# A nanobody against a polymerase beta nucleotidyltransferase domain

The binder covers a target surface where helices, strands and loops meet, forming a hydrophobic patch bordered by charged side chains. The target is a polymerase beta nucleotidyltransferase domain-containing protein from Candidatus Uhrbacteria, and the binder is a 119-residue nanobody. All structures and binding effects here come from computation, not measurement.

Target sequence: MKRDVILDSIRRLIQSELPEAEESYLFGSWAKGSAVPTSDIDIAVAGQCLLDEKKISSLRRLLETIPTLRKIDLIDLGRVDAAFREEILKHAKPL

Starting binder: QVKLQESGGGLVQPGGSLRLSCASSVPISSLYAMGWYRQAPGKQRELVAGIFSVGITIYADSVKGRFTISRDDAKNTVFLQMNSLTTEDTAVYYCNAALVERGEVYYYWGQGTQVTVSS

Co-folded model of the target and the binder:
Amino acid sequence: MKRDVILDSIRRLIQSELPEAEESYLFGSWAKGSAVPTSDIDIAVAGQCLLDEKKISSLRRLLETIPTLRKIDLIDLGRVDAAFREEILKHAKPL
Amino acid sequence: QVKLQESGGGLVQPGGSLRLSCASSVPISSLYAMGWYRQAPGKQRELVAGIFSVGITIYADSVKGRFTISRDDAKNTVFLQMNSLTTEDTAVYYCNAALVERGEVYYYWGQGTQVTVSS
């Protein structure tokens, strides 16, 4: 499955299952352009309020249904402090 | 309620290596994220490296390629391997953890361990 198709599938699942996530980002090696074909796909989300952990857990399980061998990781930027969040976003790309 | 204890700091020559440890009083699998921060005299505390419970790691640009964060869940410990040290790495290094409970985030800090890079 091509990168763009995987990312579009991720986008759609976030929109349907976590509409409270007003921002979503690709970060890590895929955002920096240093990814190899087997690199994990790192996704960050944020809302106005702390996102519901049950919805995040459900979304993680649905992301596993995307037909790729790559691990798709999902984190909530509201659960780390500002310095941690700033470092994540330094090279991130809107999803 | 989460206690963090850093160890492994010390005096080292430029180009040398140190390994910092951060032991947690609770299973680190129960913590959303942990990180190493550092503060040099007269400077603000800055993130050095972070690790999420899901395994994602992040690094400040100044340490990327030289430092490696890792975890050992069985020992409830997070490590920072520091290689190719320079005098600019001299600082107190702090361990931090983020705990998520009932929709709130709590941050815990260790007391710090001194790293001094000097010839």
């Amino acid at each position: 499955m091509k990168r763009d198709v995987i990312l579009d599938s991720i986008r759609r699942l976030i929109q349907s299952e976590l509409p409270e996530a007003e921002e979503s980002y690709l970060f890590g090696s895929w955002a920096k352009g240093s990814a190899v074909p087997t690199s994990d796909i790192d996704i960050a989300v944020a809302g106005q309020c702390l996102l519901d952990e049950k919805k995040i857990s459900s979304l993680r399980r649905l992301l596993e249904t995307i037909p790729t061998l790559r691990k798709i990781d999902l984190i909530d930027l509201g659960r780390v402090d500002a310095a941690f969040r700033e470092e994540i976003l330094k090279h991130a790309k809107p999803l | 309620q989460v206690k963090l204890q850093e160890s492994g700091g010390g005096l080292v020559q430029p180009g040398g290596s140190l390994r910092l440890s951060c032991a947690s009083s609770v299973p680190i699998s129960s913590l959303y994220a942990m990180g190493w921060y550092r503060q040099a005299p007269g400077k603000q505390r800055e993130l050095v490296a972070g690790i999420f419970s899901v395994g994602i790691t992040i690094y400040a640009d100044s340490v990327k390629g030289r430092f490696t964060i890792s975890r050992d869940d069985a020992k409830n410990t997070v490590f920072l391997q520091m290689n190719s040290l320079t005098t600019e790495d001299t600082a107190v290094y702090y361990c931090n953890a983020a705990l998520v409970e009932r929709g709130e985030v709590y941050y815990y800090w260790g007391q710090g361990t001194q790293v001094t890079v000097s010839s």

Numbering runs sequentially along each chain, without an antibody scheme. Every swap is in the binder, and each step builds on, and is compared with, the best design so far.

## The hydrophobic patch and the target's R79

Step 1 is F52L+Y107D. In CDR2, F52 rests on the target's hydrophobic patch of I75, V80, F84 and I88. In CDR3, Y107 lies against target V80 and D81 and hydrogen-bonds to their backbone. Per the model, binding moves sharply downward. L52 reaches only I75 and F84, and D107 finds no lasting partner. Lost packing and an acid near target D81 could both contribute.

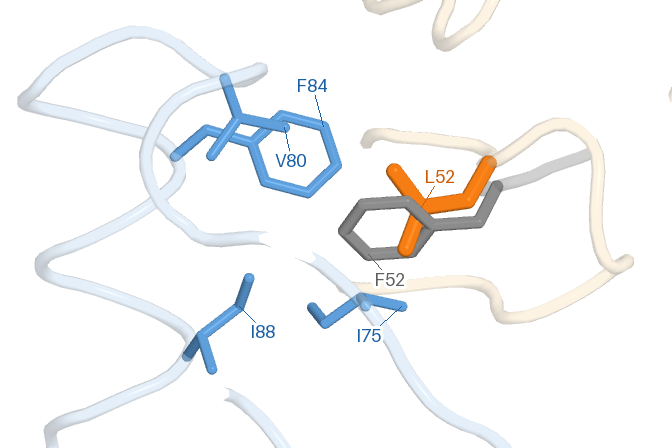
F52L beside target I75, V80, F84 and I88, with the old side chain gray, the new one orange and target residues blue. Each close-up shows one of several predicted models, with close polar atoms joined by dashes; a bond that most other predictions lack is treated as absent in the text.

Step 2 is I51F+V100S. I51 in CDR2 grazes target F84, while V100 in CDR3 leans on target R79. With these swaps, predicted affinity rises, and both are carried forward. F51 stays marginal, but S100 hydrogen-bonds to target E53 and R79. A hydroxyl plausibly suits this charged spot, though its effect is not isolated.

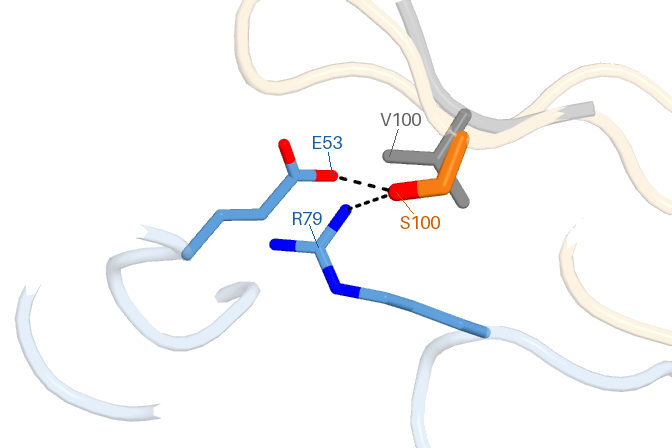
V100S with target E53 and R79.

Step 3 is A33W+Y107F. A33 in CDR1 brushes target V80 and F84, and Y107 lies along target R79, V80 and D81. The change greatly decreases modelled affinity. No reliable pose emerges; tryptophan may be too bulky here, and phenylalanine lacks tyrosine's hydrogen-bonding hydroxyl.

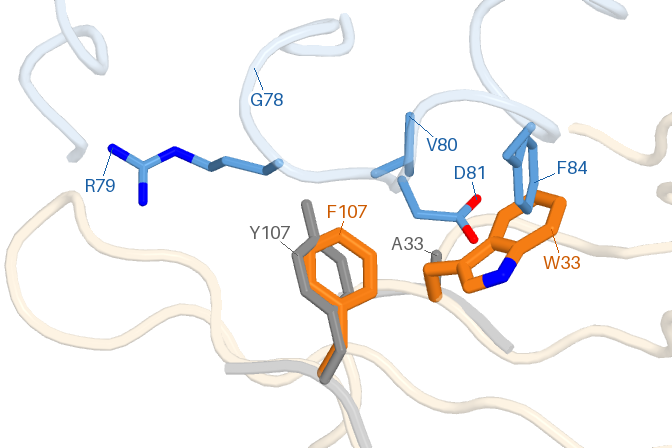
A33W+Y107F laid onto the earlier pose, with target G78, R79, V80, D81 and F84.

Step 4 is F52V+Y59K. F52 covers the hydrophobic patch, while Y59 in CDR2 hardly meets target E87. Introducing the pair leaves predicted affinity about unchanged, and it is not kept. V52 loses target V80 and I88 just as leucine did, so those losses alone cannot explain step 1.

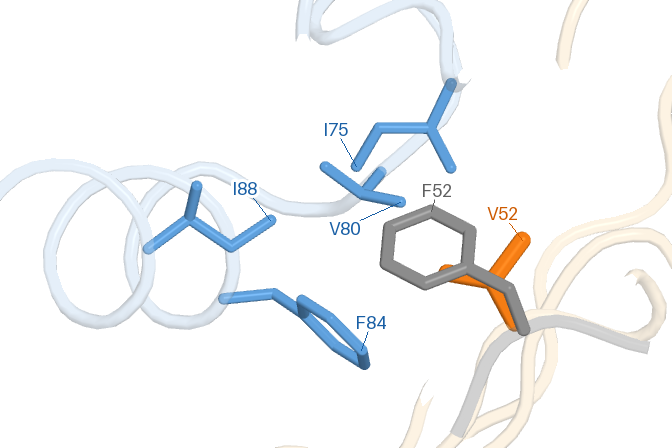
F52V against target I75, V80, F84 and I88.

## The strands and neighbouring loops

Step 5 is I56V+Y107K. I56 in CDR2 touches target F27, D73 and I75, and Y107 packs along target R79 to D81. Computed binding moves downward. V56 no longer reaches I75, and K107 keeps only a hydrogen bond to the V80 backbone. Thinner packing at both sites is a likely cause.

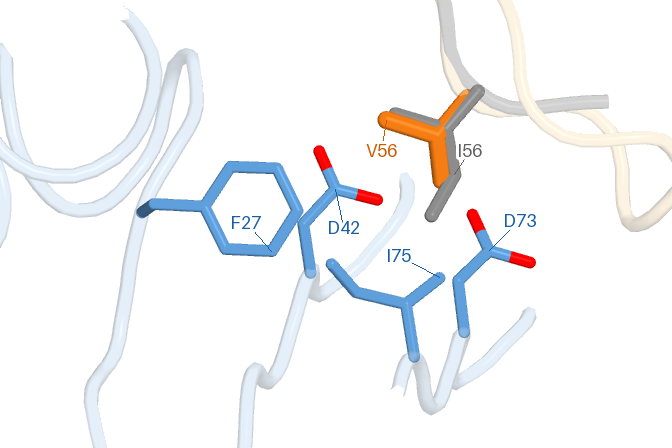
I56V with target F27, D42, D73 and I75.

Step 6 is V54I+G103E. V54 in CDR2 makes a backbone hydrogen bond to target K71, and G103 in CDR3 skims target L50. Predicted affinity rises, and this becomes the best design so far. Both positions keep their previous contacts, but binder E101 gains a backbone hydrogen bond to target R79, and binder R102 settles against target K54 despite their like charges. The benefit may be indirect, through a shift in CDR3.

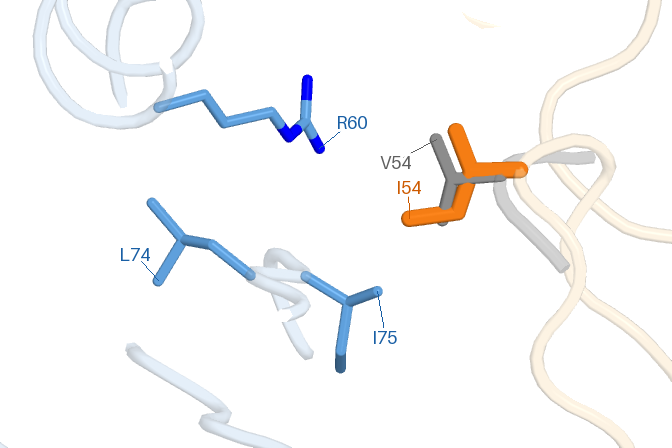
V54I near target R60, L74 and I75.

Step 7 is G50R+S100T. G50 in CDR2 lies just within reach of target F84, and S100 hydrogen-bonds to target R79. The change greatly decreases expected affinity. The model cannot place the binder with confidence. Arginine may force bulk and charge against the hydrophobic patch, although threonine's extra methyl could also interfere.

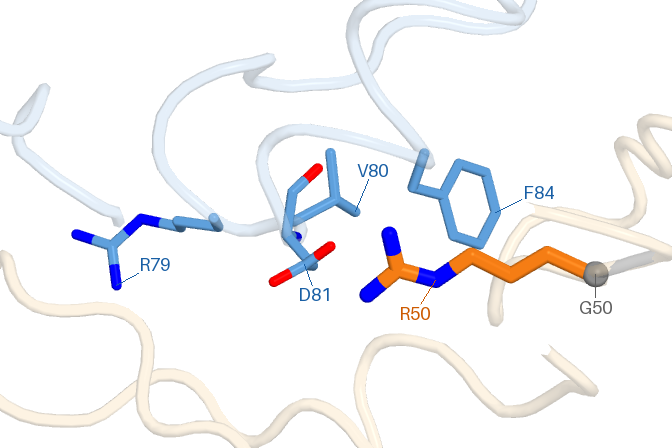
G50R laid onto the earlier pose, with target R79, V80, D81 and F84.

Step 8 is I54G+I58T. I54 bonds to target K71 through its backbone, while I58, also in CDR2, nestles among target F27, F84, E87 and I88. Introducing these swaps cuts predicted affinity steeply, leaving no dependable pose. Glycine may loosen the loop, and threonine probably suits those largely nonpolar neighbours poorly.

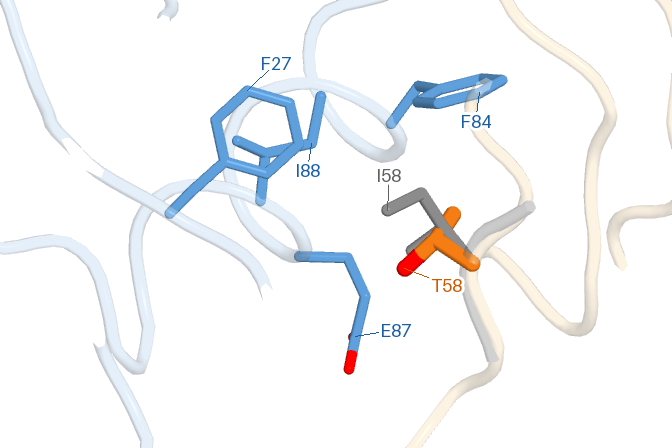
I58T laid onto the earlier pose, with target F27, F84, E87 and I88.

Step 9 is F52Y+I56M. F52 spans the hydrophobic patch, and I56 contacts target F27 and D73. Per the model, binding moves far downward. Y52 retains only target I75, M56 trades D73 for target D42, and binder I58 loses F27. The added hydroxyl may be hard to bury, though methionine could share the blame.

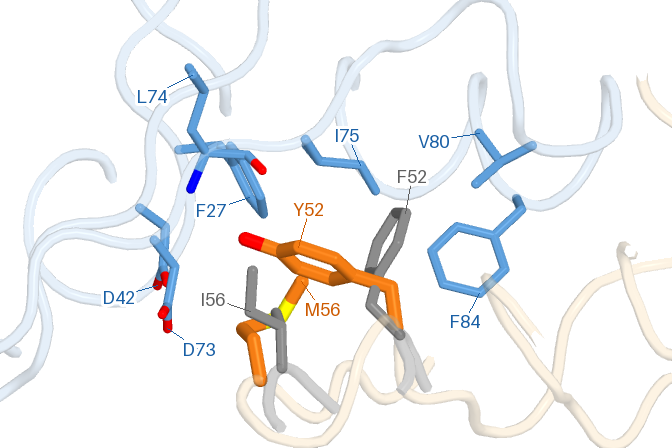
F52Y+I56M with target F27, D42, D73, I75, V80 and F84.

## CDR3 and the charged rim

Step 10 is F52L+E101D. F52 sits on the patch, and E101 in CDR3 uses its backbone to bond with target R79. With this pair, computed affinity falls. D101 preserves that bond, whereas L52 again misses target V80 and I88, and binder I58 leaves target F27. Leucine may fit poorly by shape, since the smaller valine was tolerated in step 4.

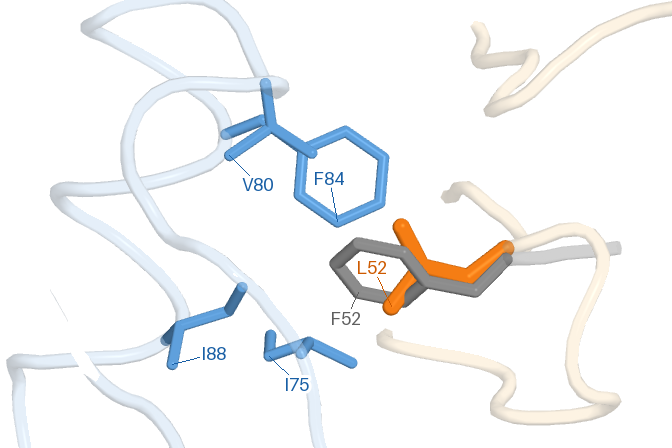
F52L with target I75, V80, F84 and I88.

Step 11 is E101R+R102D. Both CDR3 residues make backbone hydrogen bonds to target R79, and R102 also lies against target K54. The change does not appreciably alter predicted affinity and is set aside. The K54 contact goes, but both bonds survive the charge reversals, suggesting that the backbone matters more here than the side chains.

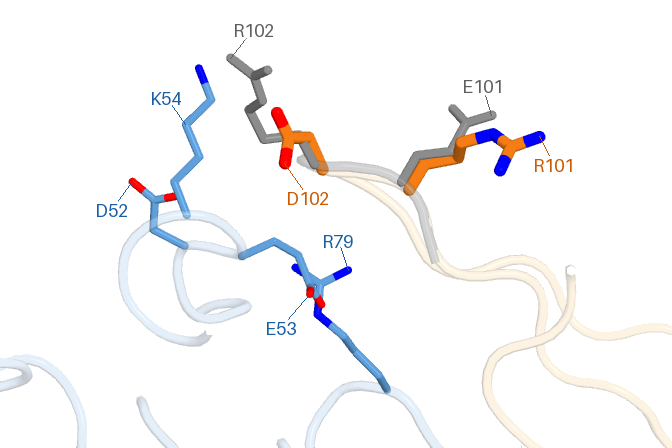
E101R+R102D with target D52, E53, K54 and R79.

Step 12 is Y32F+S100N. Y32 in CDR1 hydrogen-bonds to the backbone of target D76 and rests on target R79 and V80; S100 bonds to R79. Introducing the pair lowers modelled affinity greatly. F32 keeps its packing but loses the D76 bond, N100 bonds to target E53 and R79, and binder R102 leaves target K54. The missing tyrosine hydroxyl is a plausible cause, though not an isolated one.

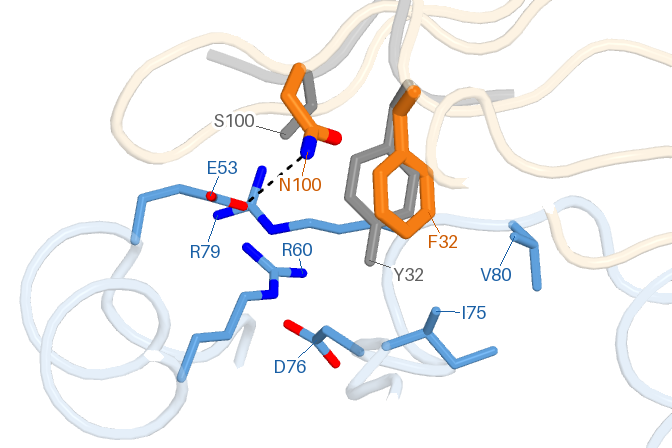
Y32F+S100N with target E53, D76, R79 and V80.

Step 13 is R102D+V105P. R102 contacts target K54 and R79, and V105 in CDR3 sits against target L50 and R79. Predicted binding moves steeply downward. D102 merely grazes target E53, and P105 has no stable contact. Since R102D was tolerated in step 11, proline may be distorting the loop, although the compensating charge of E101R is also absent.

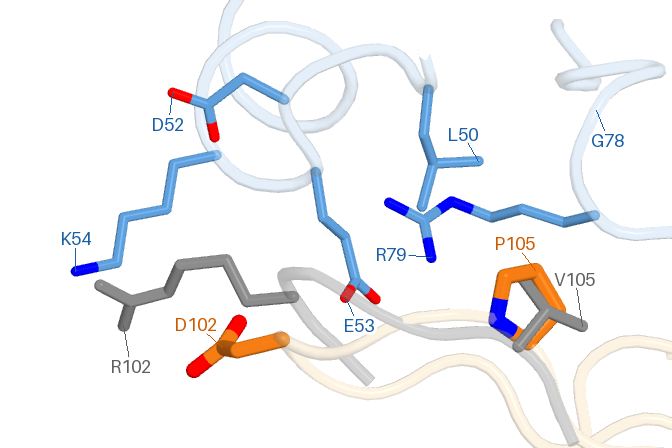
R102D+V105P with target L50, D52, E53, K54 and R79.

## The central patch and its acidic border

Step 14 is F52W+V105S. F52 occupies the hydrophobic patch, and V105 touches target L50 and R79. Expected affinity falls sharply, and no trustworthy pose remains. Tryptophan may overfill its site, while serine offers less nonpolar surface than valine.

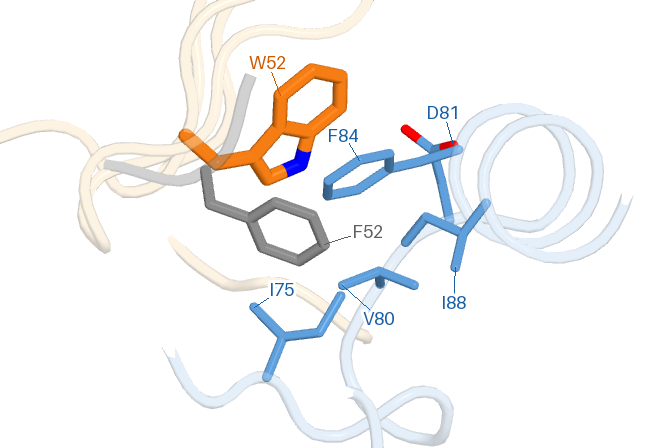
F52W with target I75, V80, D81, F84 and I88.

Step 15 is I56D+R102F. I56 rests on target F27 and D73, while R102 meets target K54 and R79. The change decreases predicted affinity. F102 keeps the backbone bond to R79, but D56 sits near target D40, D42 and D73, making charge repulsion a likely reason.

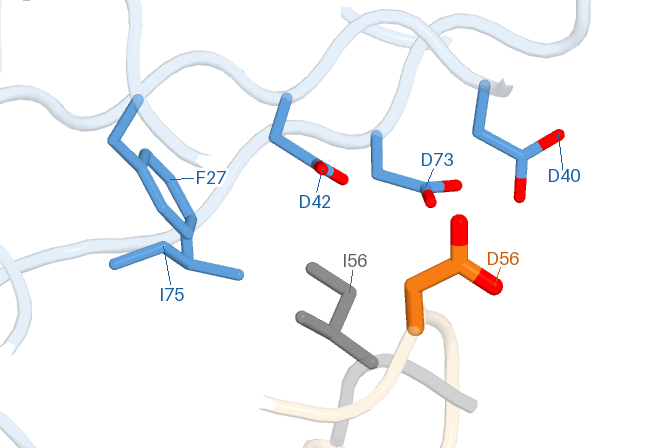
I56D among target F27, D40, D42, D73 and I75.

Step 16 is Y32H+F51V. Y32 engages target D76, R79 and V80, whereas F51 scarcely reaches target F84. Introducing these swaps lowers computed affinity. V51 remains peripheral, and H32 holds only R79. As in step 12, losing the D76 bond may matter.

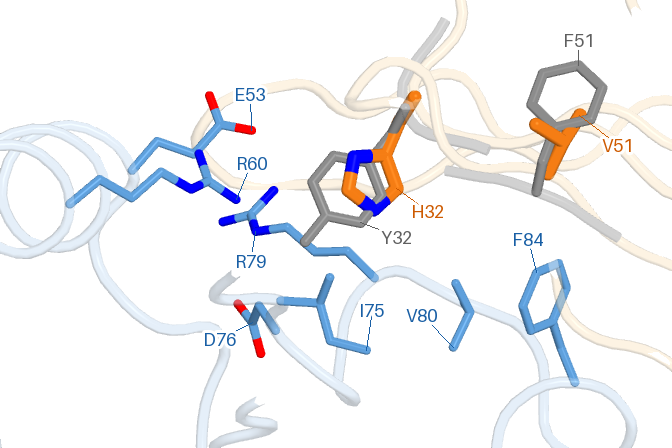
Y32H+F51V with target D76, R79, V80 and F84.

## The flanks of the interface

Step 17 is Y59D+Y107H. Y59 brushes target E87, while Y107 lies on target V80 and D81 and bonds to the V80 backbone. Per the model, binding moves upward, and both swaps are kept. H107 retains the packing without the hydrogen bond, and D59 only skims target K32 and E87. Binder framework residues A60 and D61 gain contacts with E87, binder R102 reaches target D52, and binder K64 no longer sits near the like-charged K32. These adjustments may together explain the gain.

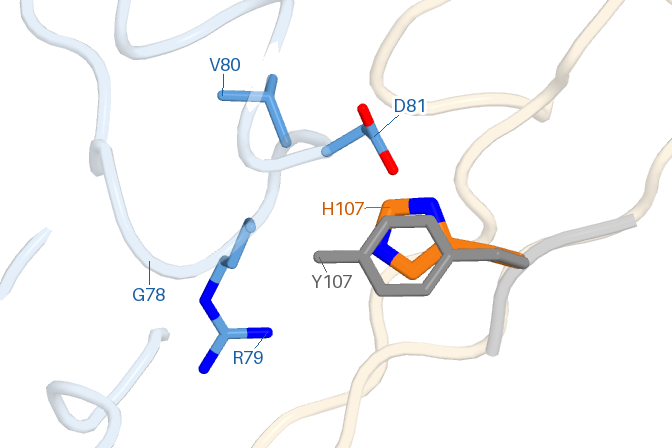
Y107H with target G78, R79, V80 and D81.

Step 18 is I56M+E101Y. I56 touches target F27, D42 and D73, and E101 has its backbone bond to target R79. With this pair, predicted affinity falls. M56 adds target I75, but Y101 loses the R79 bond, and binder R102 lets go of target D52 and E53. Disruption of CDR3 probably outweighs any added packing.

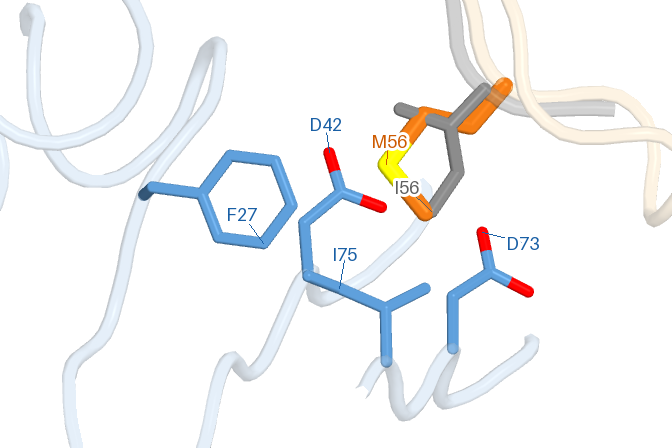
I56M with target F27, D42, D73 and I75.

Step 19 is Y32M+R102K. Y32 holds target D76, R79 and V80. R102 forms a salt bridge with target D52, lies against K54, and bonds through its backbone to E53 and R79. The change greatly decreases modelled affinity. Without a credible pose, contacts cannot explain the drop, but methionine lacks tyrosine's ring and hydroxyl, and lysine may not reproduce arginine's geometry.

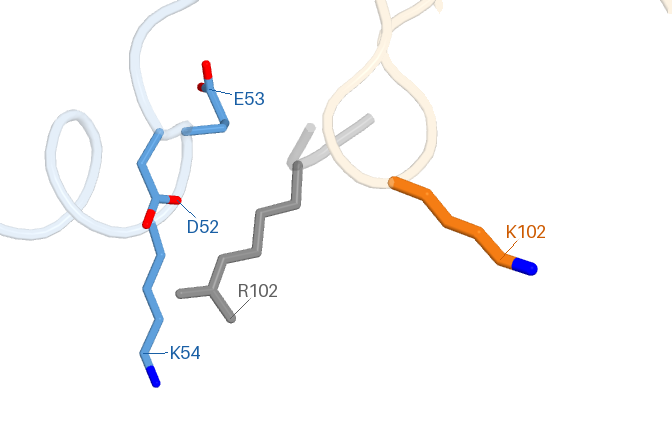
R102K laid onto the earlier pose, with target D52, E53 and K54.

## The whole interface

The overall best design comes from step 17 and carries I51F+V54I+Y59D+V100S+G103E+Y107H. It is predicted to bind far better than the start, with a confidently modelled interface.

Final binder: QVKLQESGGGLVQPGGSLRLSCASSVPISSLYAMGWYRQAPGKQRELVAGFFSIGITIDADSVKGRFTISRDDAKNTVFLQMNSLTTEDTAVYYCNAALSEREEVYHYWGQGTQVTVSS

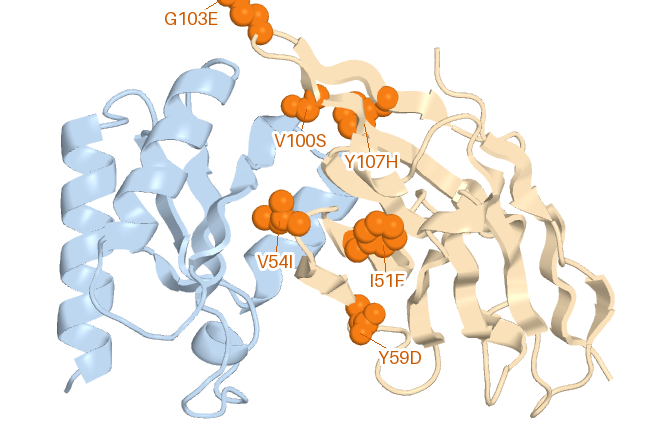
The final complex, with the target pale blue, the binder pale orange and side chains that differ from the start as orange spheres.

The predictions favor a hydrophobic CDR2, with binder F52, I56 and I58 covering target F27, I75, V80, F84 and I88. Beside it, they favor tyrosine at binder position 32, bonded to the backbone of target D76. In CDR3 they favor a small polar S100, a nonpolar V105 and a loop shape that presents the backbone at 101 and 102 to target R79. Histidine or tyrosine at 107 supplies a ring against target V80 and D81.

Because the swaps came in pairs, each preference is an inference. The predictions argue against enlarging binder positions 33, 50 or 52, placing an acid at 56 near the target's aspartates, or putting aspartate or lysine at 107. They also disfavor replacing binder Y32, I58 or V105 with side chains that give up their hydrogen bonding or nonpolar fit.